The target is the flagellar secretion chaperone FliS from Betaproteobacteria: MYGQNAANAYRKVGLETGVIAASPHQLIMMLFDGAKAALTKARVHFEDGRIADRGLALSKAIGIIGGLRDGLDMDAGGELSRNLRDLYDYMGQRLLEANLENDVVKVQEVDTLLDTIASAWRAITPAAGTGAPAAQAGTGVRYE

The starting binder is a nanobody, numbered sequentially along its chain: EVQLVESGGGLVQAGGSLRLSCVASGIISNPRIMAWYRQPPGNERDWVATILRDIIIYADSVKGRFTVSRDNAKNTLYLQMNSLEPEDTATYYCWDNKDRIWGQGTLVTVSS

The site lies on helices of FliS. The binder's CDR2 meets target residues including N83, L87, L113 and T116, its framework reaches R94 and E109, and its CDR3 touches Y90 and E97. All structures and outcomes here come from computation, with no assay behind them.

Problem: Could I to M at position 57, in CDR2, weaken the interaction?

Solution: Yes, it is predicted to. The binder's I57 rests against target L113 and T116, whereas the methionine variant cannot be placed reliably. A long, flexible side chain may suit this spot less than a compact one. The starting design remains the running best.

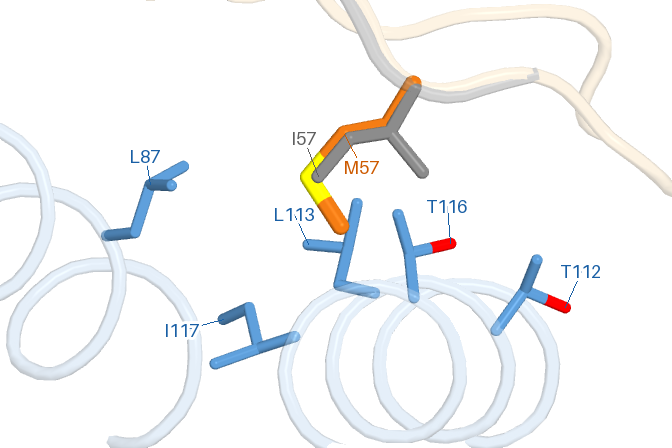
I to M at position 57, laid onto the earlier pose near target L113 and T116, with the old side chain gray, the new orange and target residues blue. Here and below, any dashes link polar atoms that lie close in one sampled model; the text follows the consensus of the predictions, so the two can differ.

Problem: Does L to S at position 52, in CDR2, do anything to binding?

Solution: Yes, predicted binding strengthens greatly. Leucine only leans on target N83 and L87. Serine keeps the L87 contact and adds hydrogen bonds to N83, one involving backbone. A small hydroxyl seems a better partner for that polar amide. This variant becomes the running best.

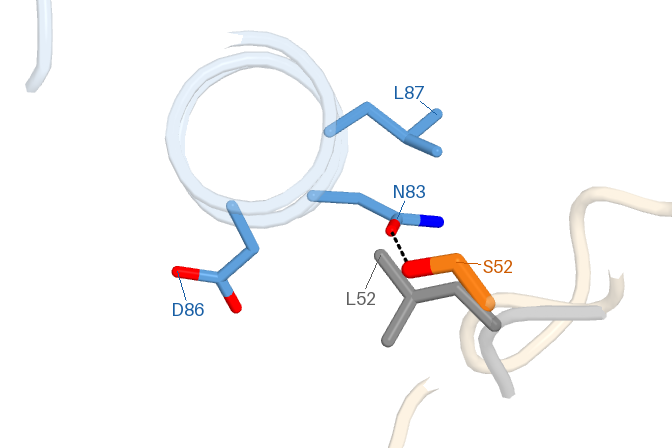
L to S at position 52, beside target N83, D86 and L87.

Problem: Would skipping K to E at position 98, in CDR3, mean missing a better binder?

Solution: No, predicted binding is about the same. Neither side chain holds a lasting contact with FliS, which may be why reversing the charge matters so little. The running best keeps K98.

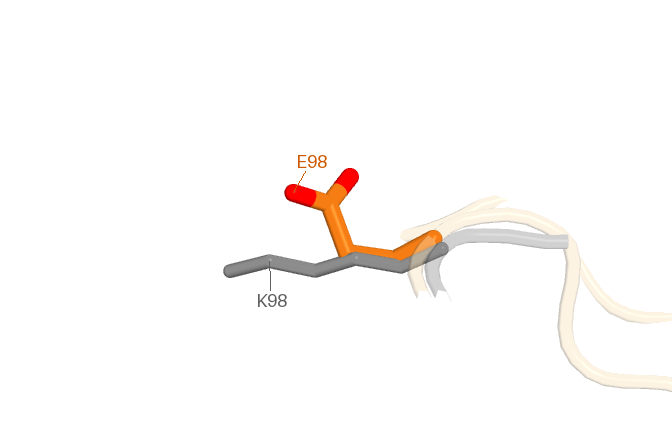
K to E at position 98, with no target residue close enough to draw.

Problem: Could N to I at position 97, in CDR3, weaken the interaction?

Solution: Yes, severely, in the prediction. The binder's N97 lies against target Y90, and with isoleucine the docking becomes uncertain. A branched, nonpolar residue might crowd the ring or distort the loop, though no dependable structure confirms this. N97 stays.

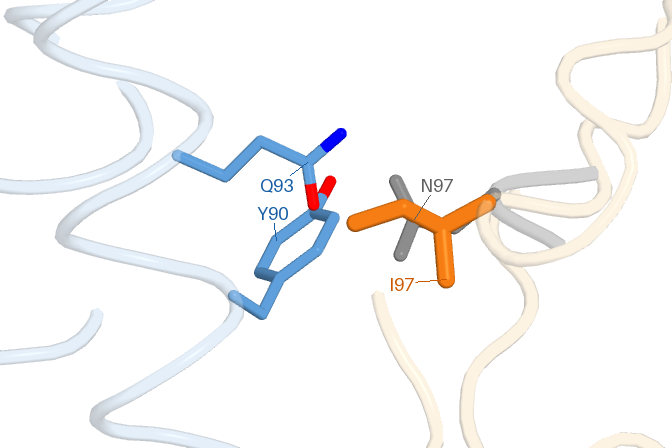
N to I at position 97, near target Y90 and Q93.

Problem: Do K to E at position 98 and D to E at position 99, together in CDR3, affect binding?

Solution: Yes, predicted binding strengthens. Neither position touches FliS steadily before or after, although the binder's framework Y37 gains packing against target E109. Since E98 alone was neutral, E99 or the pairing is probably responsible, by a route the contacts leave unclear. Both replacements enter the running best.

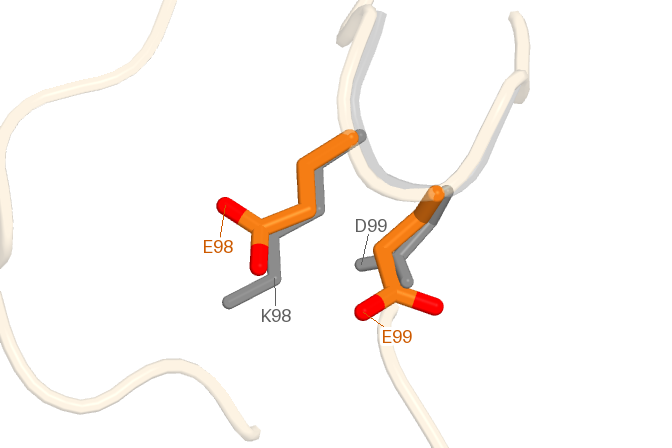
K to E at position 98 and D to E at position 99, with no target residue close enough to draw.

Problem: Would skipping S to N at position 52 mean missing a better binder?

Solution: No, predicted binding declines. Asparagine still touches target L87, but trades serine's hydrogen bonding with N83 for a bond to that residue's backbone alone. A new hydrogen bond from binder W47 to target E109 does not compensate. Given leucine's result too, small size appears to matter alongside polarity, and S52 stays.

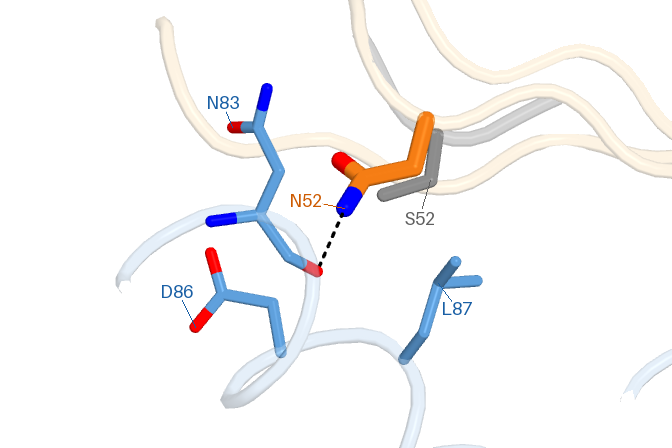
S to N at position 52, beside target N83, D86 and L87.

Problem: Could D to N at position 54 with I to M at position 57, both in CDR2, weaken the interaction?

Solution: Yes, the predicted loss is large. The binder's D54 hydrogen-bonds to target N83, while asparagine only grazes N83, Y143 and E144. Methionine keeps isoleucine's contacts with target L113 and T116 but exchanges T112 for L87. This variant cannot apportion the blame, and neither replacement is kept.

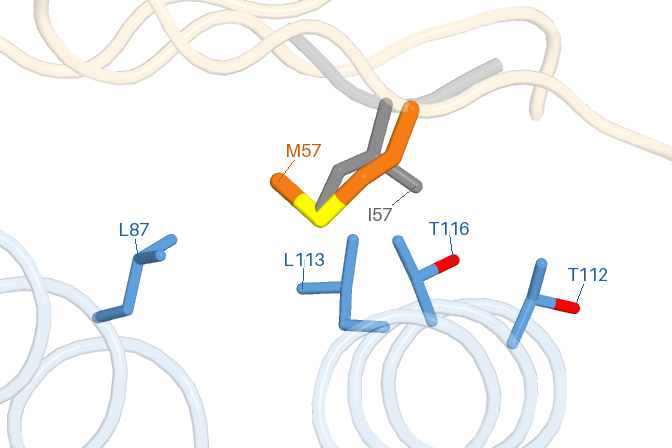
I to M at position 57, among target L87, T112, L113 and T116.

Problem: Does I to H at position 57 do anything to binding?

Solution: Yes, predicted binding weakens sharply. Isoleucine nestles against target T112, L113 and T116, but histidine yields no trustworthy arrangement of the complex. Its polar ring is plausibly a poor match for these methyl-bearing side chains. The running best is unchanged.

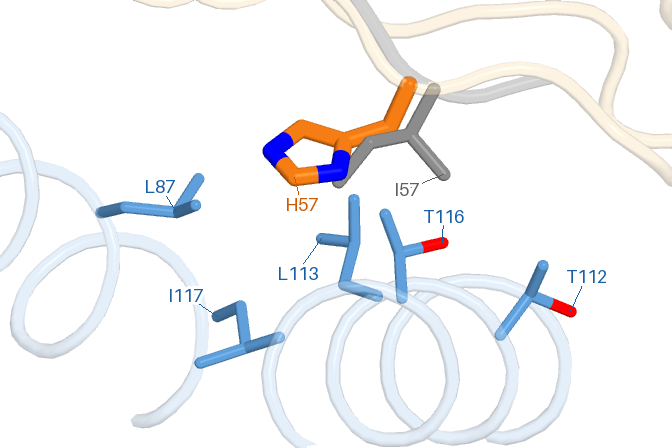
I to H at position 57, near target T112, L113 and T116.

Problem: Would skipping I to H at position 55, in CDR2, mean missing a better binder?

Solution: No, binding is expected to decline. Isoleucine touches target N83 and L87. Histidine hydrogen-bonds to N83 and reaches V141 and Y143, but gives up L87. Elsewhere, binder Y37 gains packing with target R94, while S52 loses its backbone bond to N83 and I57 leaves T112. The new contacts apparently cost more than they return, so I55 stays.

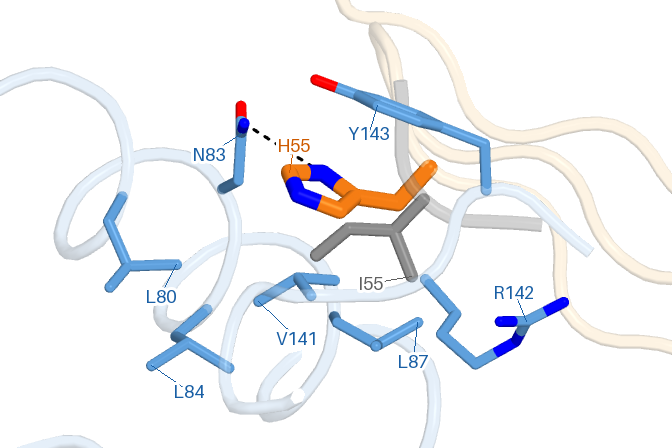
I to H at position 55, near target N83, L87, V141 and Y143.

Problem: Could Y to H at position 58, in CDR2, weaken the interaction?

Solution: Unlikely; it should stay similar. Either ring merely brushes target T112, so there is probably little to lose. Binder Y37 picks up a contact with target V105 without evident benefit. The running best keeps Y58.

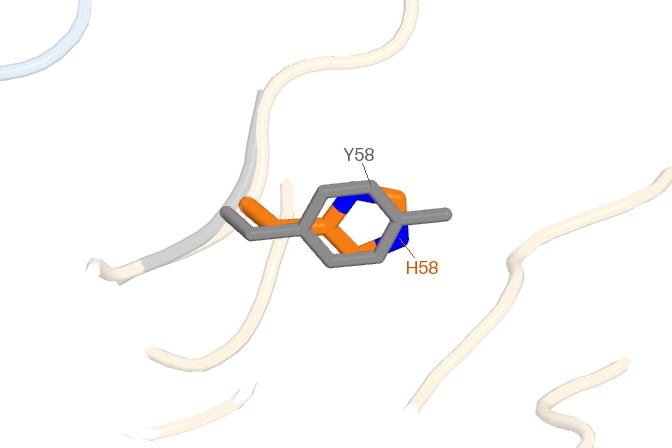
Y to H at position 58, with no target residue close enough to draw.

Problem: Does I to M at position 57, alone on the present running best, affect binding?

Solution: Yes, predicted binding falls steeply. Methionine again keeps target L113 and T116 while swapping T112 for L87, and a hydrogen bond gained between binder W47 and target E109 does not rescue it. This replacement alone could therefore account for the earlier pair's loss, leaving asparagine's effect at 54 unresolved. It is not kept.

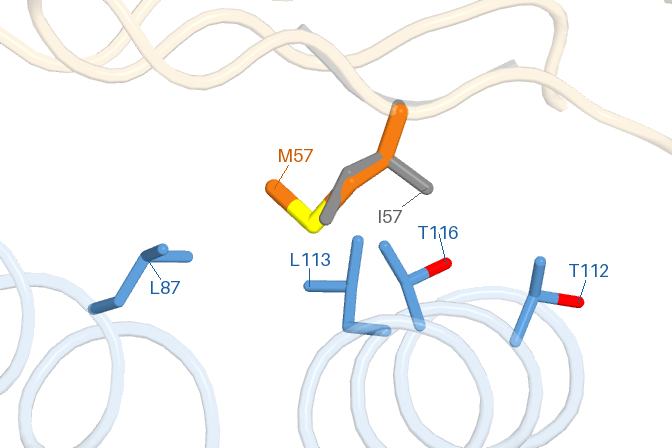
I to M at position 57, among target L87, T112, L113 and T116.

Problem: Would skipping D to E at position 54 mean missing a better binder?

Solution: No, predicted binding drops. Aspartate's hydrogen bond to target N83 disappears, and the longer glutamate brings its negative charge near target E79. The binder's S52 also loses its hydrogen bonds to N83, suggesting that repulsion unsettles the loop. D54 stays.

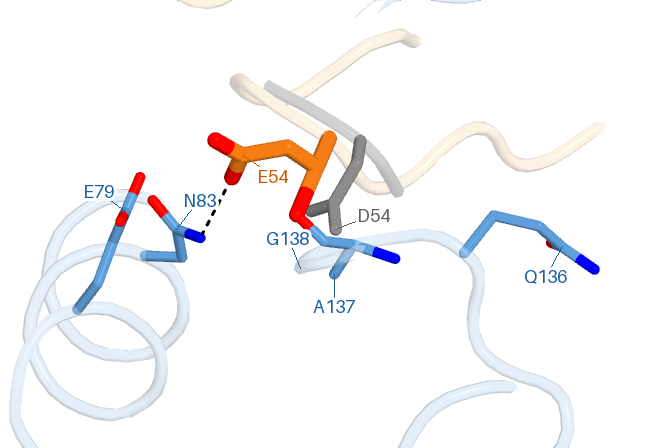
D to E at position 54, with the old binder laid onto the new pose, near target E79 and N83.

Problem: Could D to Y at position 54 weaken the interaction?

Solution: Yes, a large loss is predicted. Tyrosine lies against target E79 and N83 in place of aspartate's hydrogen bond. Binder S52 loses its backbone bond to N83, and binder R53 its salt bridge to target D86. Like glutamate, a larger side chain seems to disturb its neighbours, so D54 stays.

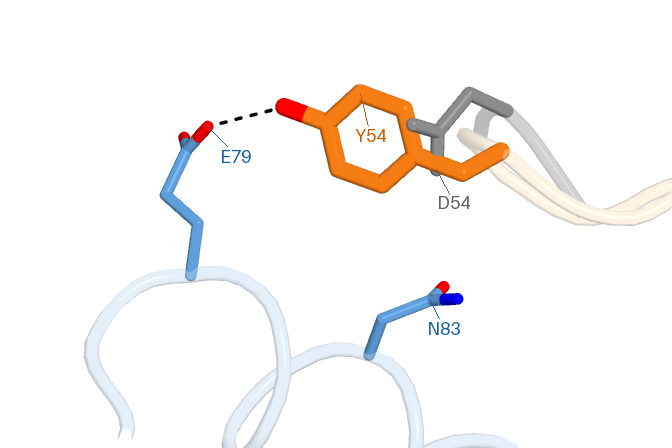
D to Y at position 54, beside target E79 and N83.

Problem: Does W to Y at position 95, in CDR3, do anything to binding?

Solution: Yes, predicted binding weakens. Tryptophan presses against target R94, whereas tyrosine only skims Q93 and R94. At target E109, binder W47 gains a hydrogen bond but Y37 loses its packing. The broader ring probably covers arginine better, and W95 is retained.

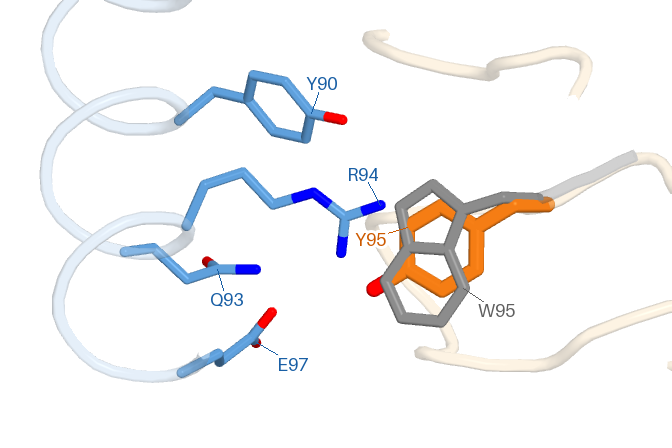
W to Y at position 95, near target Y90, Q93, R94 and E97.

Problem: Would skipping I to V at position 57 mean missing a better binder?

Solution: Yes, it is predicted to bind better. Valine keeps isoleucine's branching near the backbone and its contacts with target T112, L113 and T116. Binder D54 and I56 gain contacts with target Y143 and E144 respectively, although W47 lets go of L113. Being a carbon shorter may let CDR2 settle more comfortably. This variant becomes the running best.

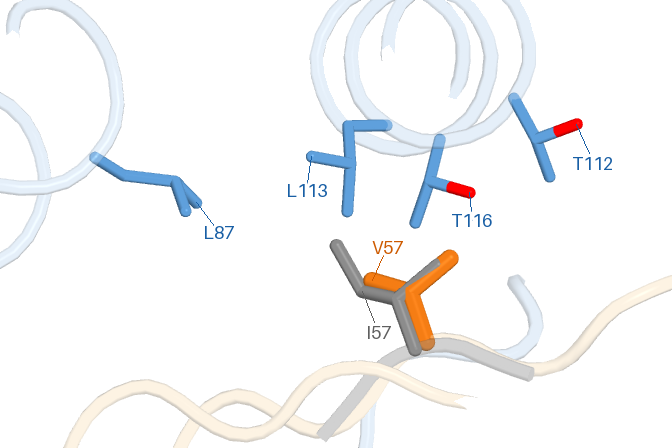
I to V at position 57, among target L87, T112, L113 and T116.

The best design overall carries S52, V57, E98 and E99, and has a confidently modelled interface with far stronger predicted binding than the start: EVQLVESGGGLVQAGGSLRLSCVASGIISNPRIMAWYRQPPGNERDWVATISRDIIVYADSVKGRFTVSRDNAKNTLYLQMNSLEPEDTATYYCWDNEERIWGQGTLVTVSS

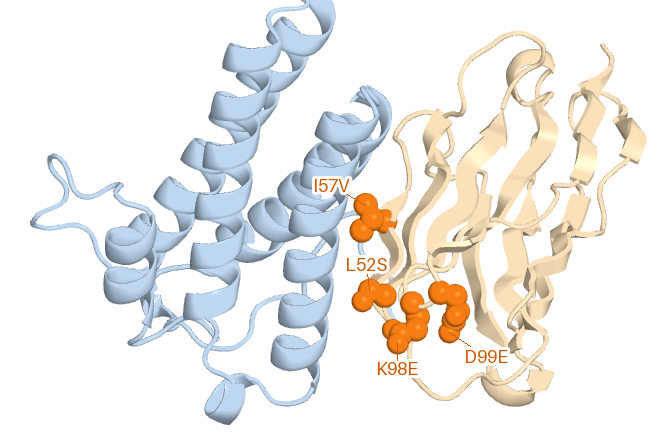
The whole final complex, with FliS pale blue, the binder pale orange and side chains that differ from the start as orange spheres.

For this target, the predictions favor a closely fitted CDR2. Binder position 52 suits a small serine that hydrogen-bonds to target N83, and 55 an isoleucine against L87. Position 57 suits a compact, branched, nonpolar residue against target T112, L113 and T116, preferably valine. Aspartate is favored at 54, where the final model shows backbone hydrogen bonds from binder D54 and I56 to target Y143 and R142 respectively.

In CDR3, the predictions favor W95 against target R94 and N97 against Y90, with the glutamate pair at 98 and 99 helping for unclear reasons. Other binder residues support the modelled interface but are untested: R53 forms salt bridges with target E79 and D86, R100 pairs with E97, and Y37, W47 and T50 gather around E109.

The replacements to avoid, by these predictions, are larger residues at 52 or 54, histidine at 55 or 57, methionine at 57, tyrosine at 95 and isoleucine at 97.